Interviewer: What surface of the target does this minibinder cover?

Designer: A patch of carbonic anhydrase made of a helix, its neighbouring loops, and the strand and tail at the C-terminus. Every structure and outcome here is computed, and none is measured.

Interviewer: The target sequence is: MTTFDTLLERNKDFAAQQSATGGLMPSLSESLPAVRALIIGCADMRVDPAHVLGLKPGEAVVIRNIGGRVTPDTLYEMGLLGRIGQVAESIPGGGGEFHLIVLHHTDCGITRLAGNPDMLTRYFKISVEELPAQAILDPRVAVAADVAVFKATPALPAEWLVSGLVYDVATGLIDVVVPPAPLCPTE

The starting binder is: SSRLERVLARAAREIDRQGPRIVILLFRRRRLAEGVAARLARDDPDVSVAIVSVGGDDGPHSVIIDPRPGLSPDELRRAVRRAIREAFAD

Backbone model:
């Protein structure tokens, strides 16, 4: 049996289990109020947010990219998600507590691009002089830089709780680098 | 000046909330953010610092401060307060 065939067999088992337990979610509009988080994470196979955080189905919307970074493309995709919710007439989190989470990790593959600044400037859409601020080699500073981009983005709901996390691939533990706090704290 | 004192008060509140873990300070003016970051990088070896800017010169400009383990909140507060005062003097 091929790898492809194995994946399809697993999917048949998944579908049977979901049908038996009522876990399927056929309506986006009915599912959005139960969403508790939007997570920006790395595409790295070791750090799937659903796996490392034990997410339940429908609990989070996840965007994954190279490095788990908040780039202009990330922000654009978030804008599209917001528009989808408006058209669906449904609010993620149902007006309750909602988390915006940046999830980085140790030994991130983006560090292997450090010797190619042309690729990085195109990815981040910045000048070469701005690359050091991305802190590619330091996941603690990098995740804080991405949280800072969110804090500087006025279109985001001010009551969302933003945080920055670093997953250690050697221990399986998460370090809370930026604890959750509202994007725009009430004075 | 009253502006300096408001900036110092805001920085102190953020350090109390966040520090001595990573602290993110928002500034409206690029020159002030750059001045604070440069002084911290030059004078305070127990912190790493970076700037993130969105929207060009009009800001906001974030100074990201990552203290090394063992730096106390009071030590961080003193370093940041000094950097802000010196950046205002320019």
């Amino acid at each position: 049996m091929t790898t492809f065939d194995t994946l399809l067999e697993r999917n048949k088992d998944f579908a049977a289990q979901q049908s038996a337990t009522g876990g399927l979610m056929p309506s986006l509009s009915e599912s959005l109020p139960a969403v508790r988080a939007l997570i920006i994470g790395c595409a790295d196979m070791r750090v799937d947010p659903a796996h490392v955080l034990g997410l339940k189905p429908g609990e989070a919307v996840v965007i994954r990219n190279i490095g788990g970074r908040v780039t202009p493309d990330t922000l654009y995709e978030m804008g599209l998600l917001g528009r989808i919710g408006q058209v669906a007439e449904s609010i993620p989190g149902g007006g309750g507590e909602f988390h915006l989470i940046v999830l980085h990790h140790t030994d991130c593959g983006i560090t292997r691009l450090a010797g190619n600044p042309d690729m990085l400037t195109r990815y981040f859409k910045i000048s070469v002089e701005e690359l050091p601020a991305q802190a590619i080699l330091d996941p603690r500073v990098a995740v804080a830089a991405d949280v800072a981009v969110f804090k500087a983005t006025p279109a985001l709901p001010a009551e969302w709780l933003v945080s920055g996390l670093v997953y250690d691939v050697a221990t399986g533990l998460i370090d809370v680098v930026v604890p959750p706090a509202p994007l725009c704290p009430t004075e | 000046s009253s502006r300096l004192e408001r900036v110092l008060a805001r920085a102190a509140r953020e350090i109390d909330r966040q520090g001595p873990r990573i602290v993110i300070l928002l500034f409206r003016r690029r020159r002030l953010a750059e001045g604070v970051a440069a002084r911290l990088a030059r004078d305070d070896p127990d912190v790493s610092v970076a700037i993130v800017s969105v929207g060009g010169d009009d800001g906001p400009h974030s100074v990201i401060i990552d203290p090394r383990p063992g730096l106390s909140p009071d030590e961080l507060r003193r370093a940041v307060r000094r950097a802000i005062r010196e950046a205002f003097a320019d």

Which way does predicted affinity move with I22Y, in a binder loop, and D66Q, in its third strand?

Designer: Downward. One edit adds an aromatic ring and the other removes a negative charge. Neither the start nor the variant has a reliable placement on the target, so contacts cannot explain the loss.

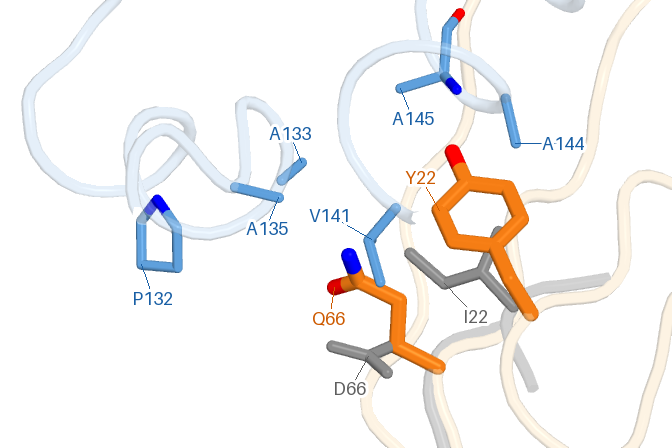
I22Y and D66Q near target Ala133, Val141 and Ala144, with the old binder overlaid on the new pose, old side chains gray, new ones orange and target residues blue. Each close-up shows one of several predicted models, with close polar atoms joined by dashes; a bond that most other predictions lack is treated as absent in the text.

Interviewer: Would swapping the start for A50Q, in the second strand, improve predicted binding?

Designer: No, a setback. A methyl group becomes a longer, polar side chain, and the binder's position remains uncertain.

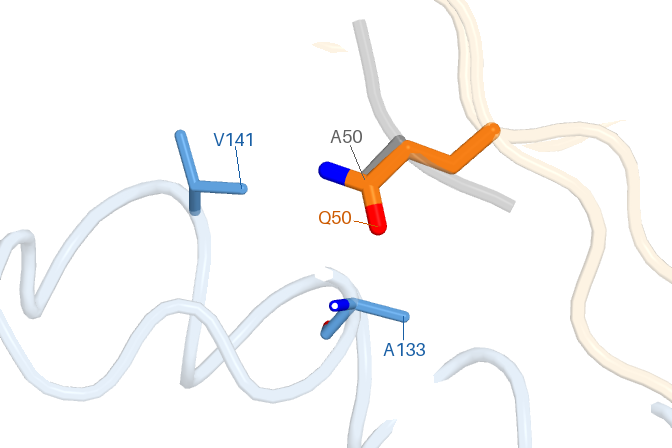
A50Q with target Ala133 and Val141.

Interviewer: What's the binding outcome of I24K, in the first strand?

Designer: A predicted reduction. Putting a charge in place of a hydrocarbon may spoil a hydrophobic surface, though there is no dependable pose to confirm that.

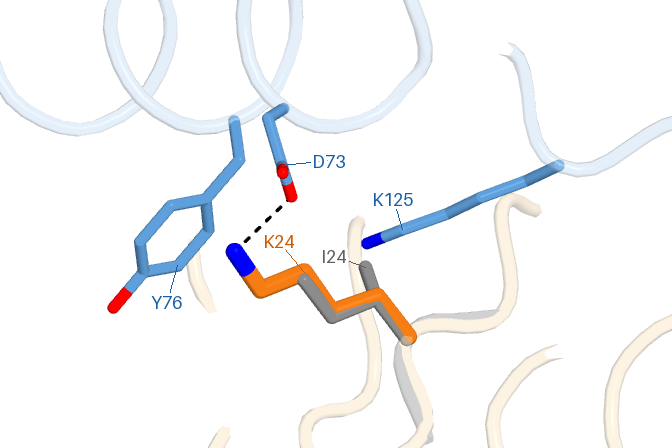
I24K with target Asp73, Tyr76 and Lys125, the old binder overlaid on the new pose.

Interviewer: With I51Y and D66Y in the second and third strands, would the complex be more or less stable?

Designer: Less stable, as modelled. Both add bulky rings, but the docking stays unresolved and their effects cannot be separated.

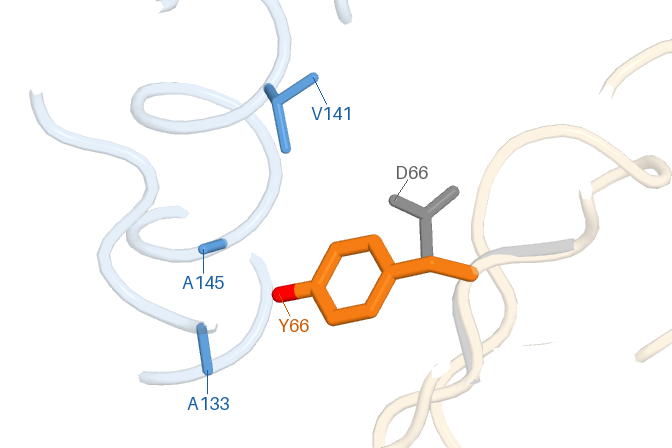
D66Y with target Ala133, Val141 and Ala145, the old binder overlaid on the new pose.

Interviewer: Would you expect V52A to destabilise the complex?

Designer: Yes, it is likely destabilised. This second-strand position loses two methyl groups, perhaps useful for packing, although no contacts can be assigned.

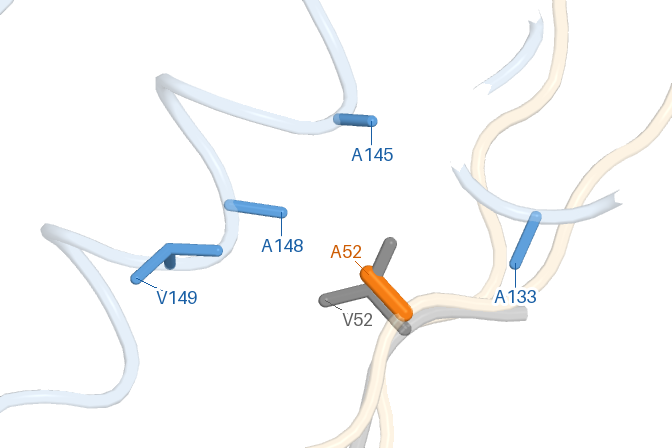
V52A with target Ala145, Ala148 and Val149.

Interviewer: Where does affinity go with D66N?

Designer: Downward, in the prediction. Asparagine keeps roughly aspartate's shape without its charge, which suggests the charge matters, even with the pose unsettled.

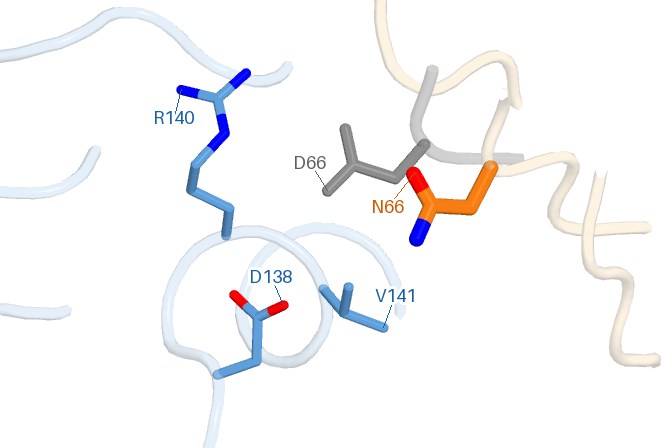
D66N with target Asp138, Arg140 and Val141.

Interviewer: Would D66R improve on the start?

Designer: No, a predicted setback. The charge is reversed and the placement is still unclear. Every replacement of binder Asp66 removes its carboxylate, a plausible common cause.

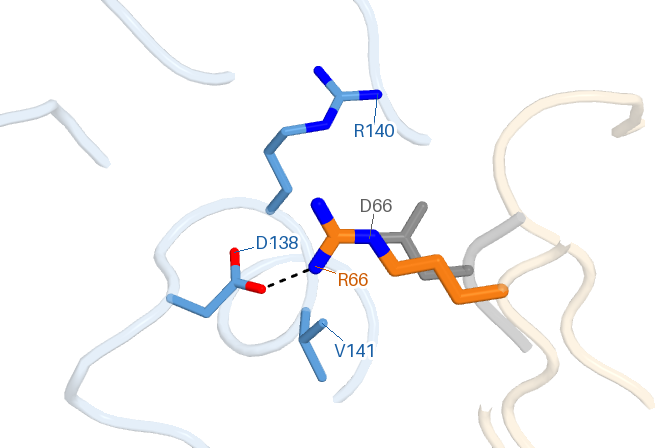
D66R with target Asp138, Arg140 and Val141.

Interviewer: What happens to binding with the loop edits R21E and V54L?

Designer: A computed reduction. One turns a positive charge negative and the other enlarges a hydrophobic side chain. Without a trustworthy pose, the cause stays open.

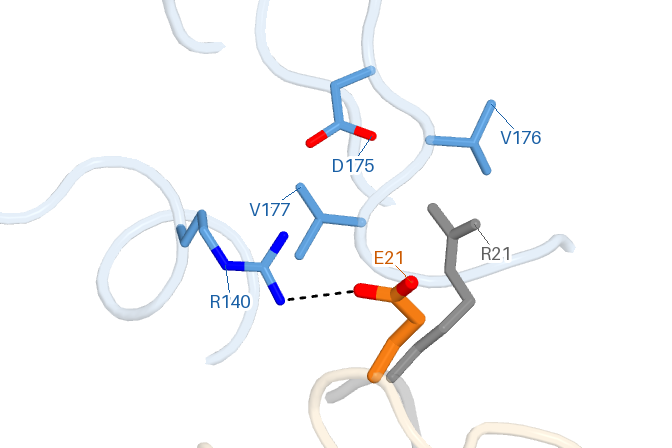
R21E with target Arg140, Asp175 and Val177.

Interviewer: If P60G went into a binder loop, would the complex be more or less stable?

Designer: More stable, by prediction. The binder now takes a defined position, with its Gly60 grazing target Ala152. Replacing rigid proline may let the loop adapt to the end of the target helix. This becomes the best design so far.

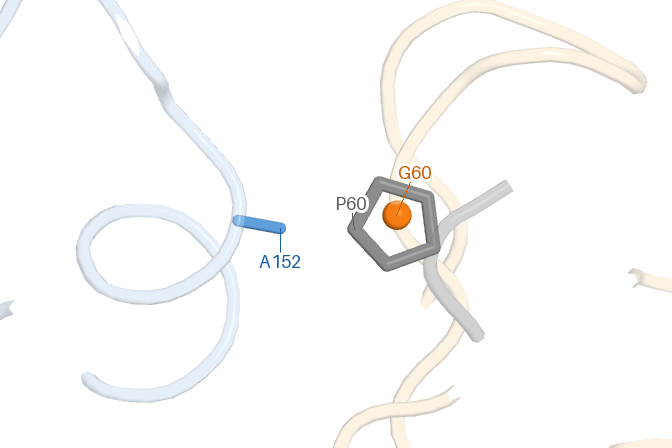
P60G with target Ala152.

Interviewer: Would you expect adding I24Y and V54W to destabilise that complex?

Designer: Yes, likely by a lot. Binder Ile24 nestles among target Ala144, Val147, Ala148, Lys151 and Val178, while binder Val54 rests on target Val149 and Ala152. With both aromatics, the defined pose disappears. Crowding at either site could be responsible.

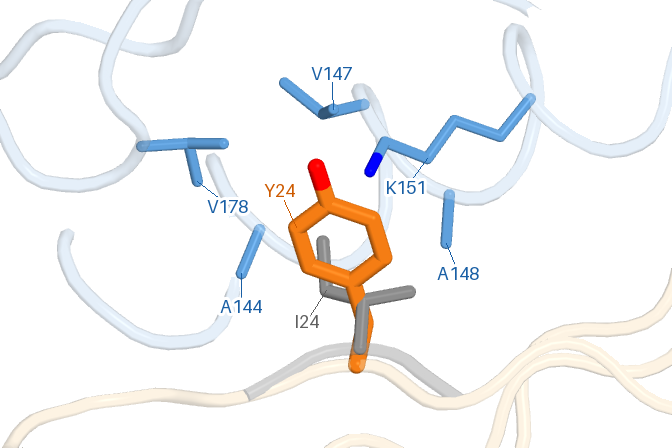
I24Y overlaid on the earlier pose, with target Ala144, Val147 and Val178.

Interviewer: Which direction does affinity take with L26A, in the first strand?

Designer: Upward, as computed, so the edit stays. Binder Leu26 lies against target Lys151 and Ala152. Alanine keeps the Lys151 contact, meets target Pro185, and hydrogen-bonds through its backbone to target Thr186 and Glu187. The smaller side chain seems to make room for the target's tail.

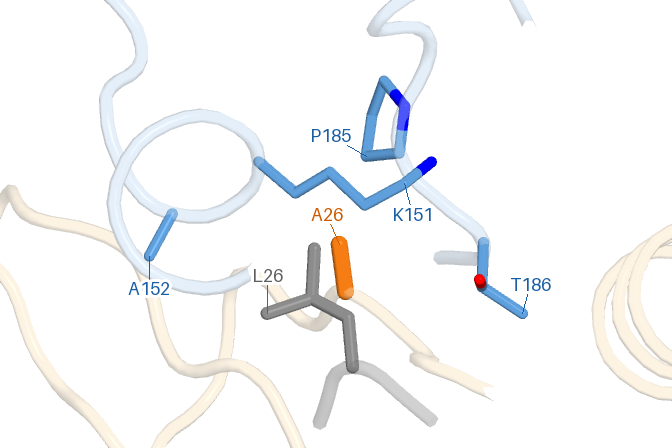
L26A with target Lys151, Ala152, Pro185 and Thr186.

Interviewer: Would V54G with P73E improve on the best design so far?

Designer: Yes, a large predicted improvement, and both carry forward. Binder Gly54 gives up valine's packing and only brushes target Val149, Ala152 and Thr153, but the backbone of neighbouring Gly55 gains a hydrogen bond to that threonine. Position 73, in the binder's third helix, has no lasting target contact before or after. A closer-fitting loop is plausible, but neither edit is tested alone.

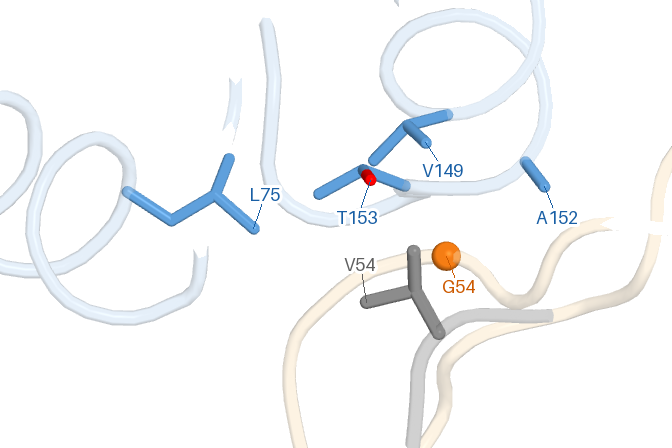
V54G with target Val149, Ala152 and Thr153.

Interviewer: What's the binding outcome of R10L, in the first helix, with R21Q?

Designer: A predicted improvement, and both are kept. Binder Arg10 skims the target's tail, whereas Leu10 settles against target Glu187. Binder position 21 trades glancing contacts with target Val176 and Pro179 for one with Val177. Binder Arg28 also loses a backbone hydrogen bond to Glu187, so the contacts don't clearly explain the gain.

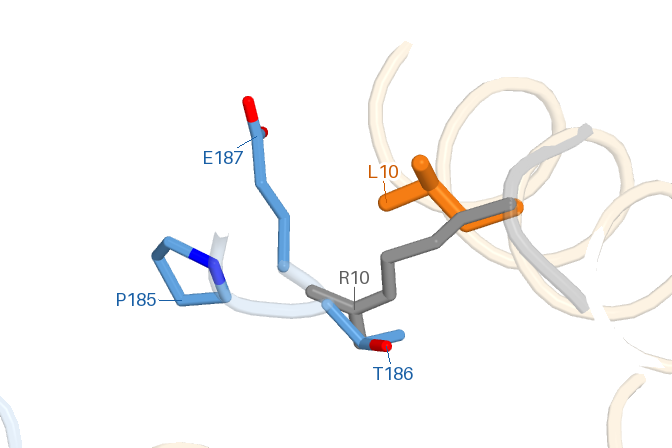
R10L with target Pro185, Thr186 and Glu187.

Interviewer: Would Q21R and V52K make the complex more or less stable?

Designer: Less stable, in the model. Binder Arg21 replaces a faint contact with a salt bridge to target Asp175 and a hydrogen bond to the backbone of Val176. Binder Lys52 hydrogen-bonds to target Gln134 and keeps valine's contact with Val149, but leaves Ala148 for Ala145. Binder Arg3 and Ala26 also gain polar links to the target's tail. The cost of putting lysine on a hydrophobic patch may outweigh all these additions.

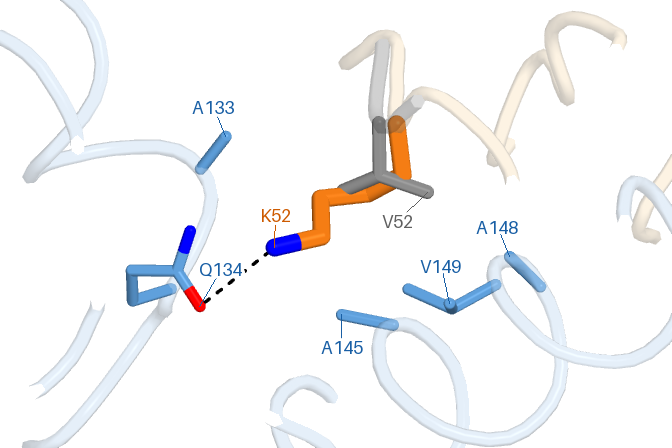
V52K with target Gln134, Ala145, Ala148 and Val149.

Interviewer: Would you expect the loop edits Q21I and G59D to destabilise the complex?

Designer: Yes, likely severely. Binder Gln21 lightly touches target Val177, as binder Gly59 does target Ala152 and Pro154, and the variant has no reliable placement. The loop may need glycine's flexibility, but Q21I could contribute too.

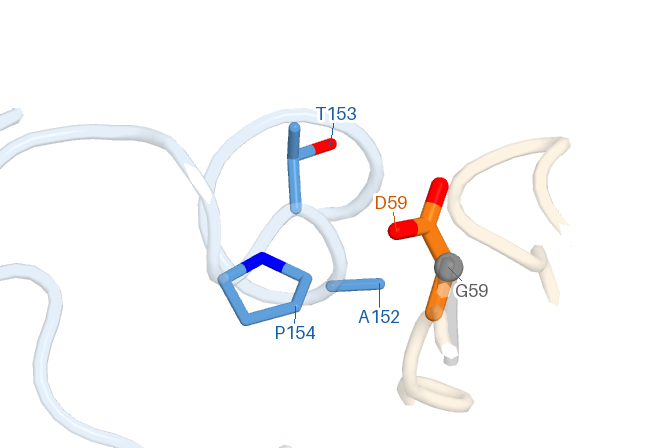
G59D with target Ala152, Thr153 and Pro154.

Interviewer: How does predicted affinity move with R17I and G55I?

Designer: Sharply downward. Arg17, in the binder's first helix, leans on target Ala181, and binder Gly55 supplies the hydrogen bond to target Thr153. With two isoleucines, the docking becomes uncertain. A branched side chain might distort the loop, though either edit could be responsible.

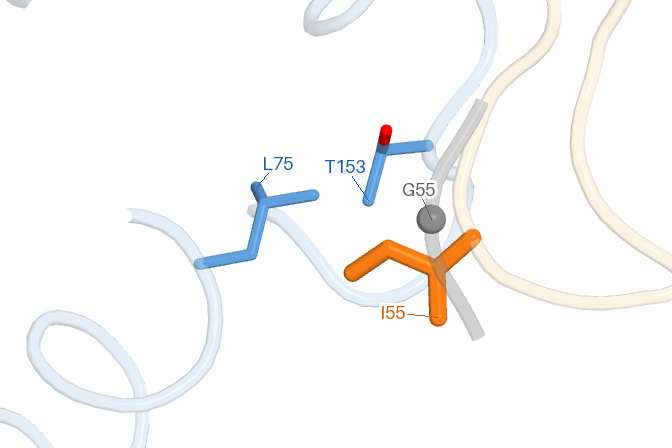
G55I overlaid on the earlier pose, with target Leu75 and Thr153.

Interviewer: Would switching to S62I, in the third strand, improve the binder?

Designer: No, a major predicted setback. Binder Ser62 sits against target Ala148 and hydrogen-bonds to its backbone. Isoleucine is bulkier and lacks the hydroxyl, and either difference could explain why no clear pose survives.

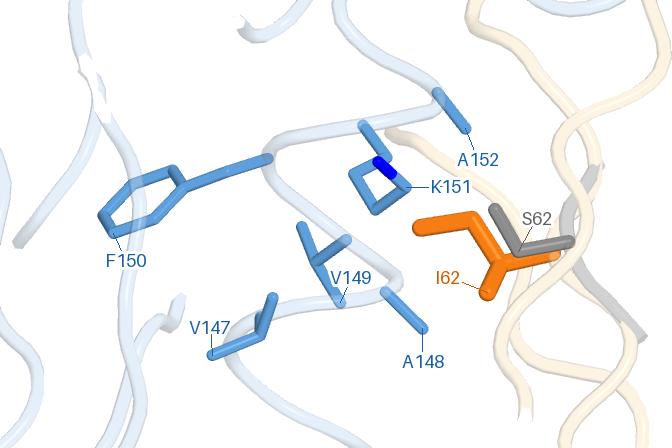
S62I overlaid on the earlier pose, with target Ala148, Val149 and Ala152.

Interviewer: What does I24F do to binding?

Designer: It brings a large predicted reduction. Isoleucine's packing between the target helix and Val178 gives way to an uncertain placement. Phenylalanine is also hydrophobic, so size and shape probably matter here.

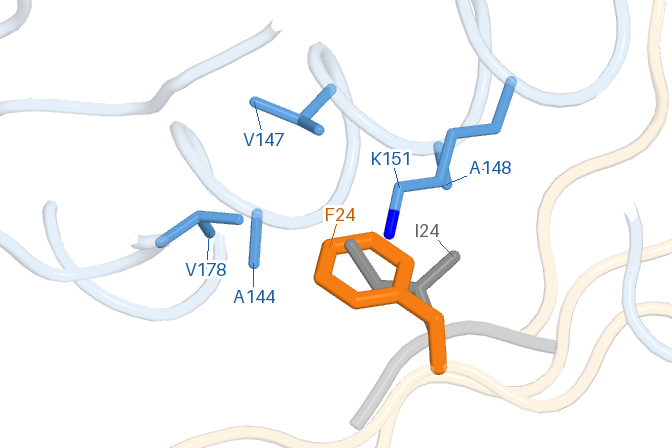
I24F with target Ala144, Val147, Ala148, Lys151 and Val178.

Interviewer: Which design is best overall?

Designer: The one carrying R10L, R21Q, L26A, V54G, P60G and P73E. It is predicted to bind far better than the start, with a confidently modelled interface.

Its sequence is: SSRLERVLALAAREIDRQGPQIVILAFRRRRLAEGVAARLARDDPDVSVAIVSGGGDDGGHSVIIDPRPGLSEDELRRAVRRAIREAFAD

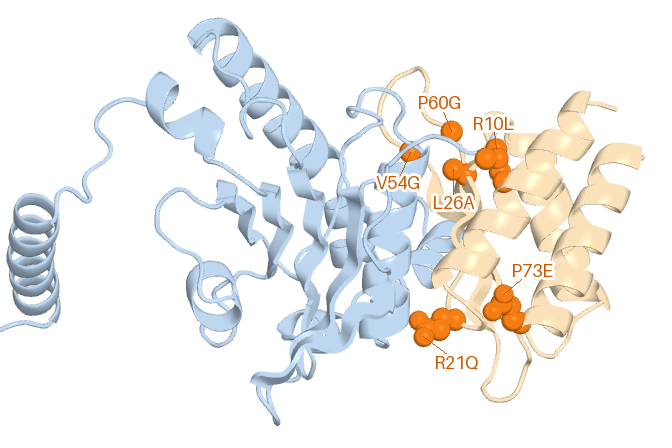
The whole final complex, with the target pale blue, the binder pale orange and side chains that differ from the start as orange spheres.

Interviewer: So what does this target want from a binder?

Designer: The predictions favor compact, mostly aliphatic side chains against its alanine- and valine-rich helix. Binder Ile22, Ile24, Val52 and Ile64 cover that helix, and binder Ala50 meets target Ala133. Of these, Ile64 is untested and Ile22 is never changed alone.

They also favor small residues where the chains come close: alanine at binder position 26, serine at 62, and glycines at 54, 55 and 60. In the final model, binder Gly55 hydrogen-bonds to target Thr153, and binder Gly60 to the backbone of target Ala152.

At the edges, binder Asp66 forms a salt bridge with target Arg140, which may explain why its replacements all fare worse. The binder's first helix follows the target's tail, with Arg6 and Leu10 on target Glu187, Arg17 on target Ala181 and Gln18 on target Pro179.

The predictions argue against rings or lysine at binder position 24, glutamine at 50, shrinking or charging Val52, adding bulk to Ser62 or the glycine-rich loop, and removing the negative charge at 66. Extra polar contacts alone are no assurance of better predicted binding.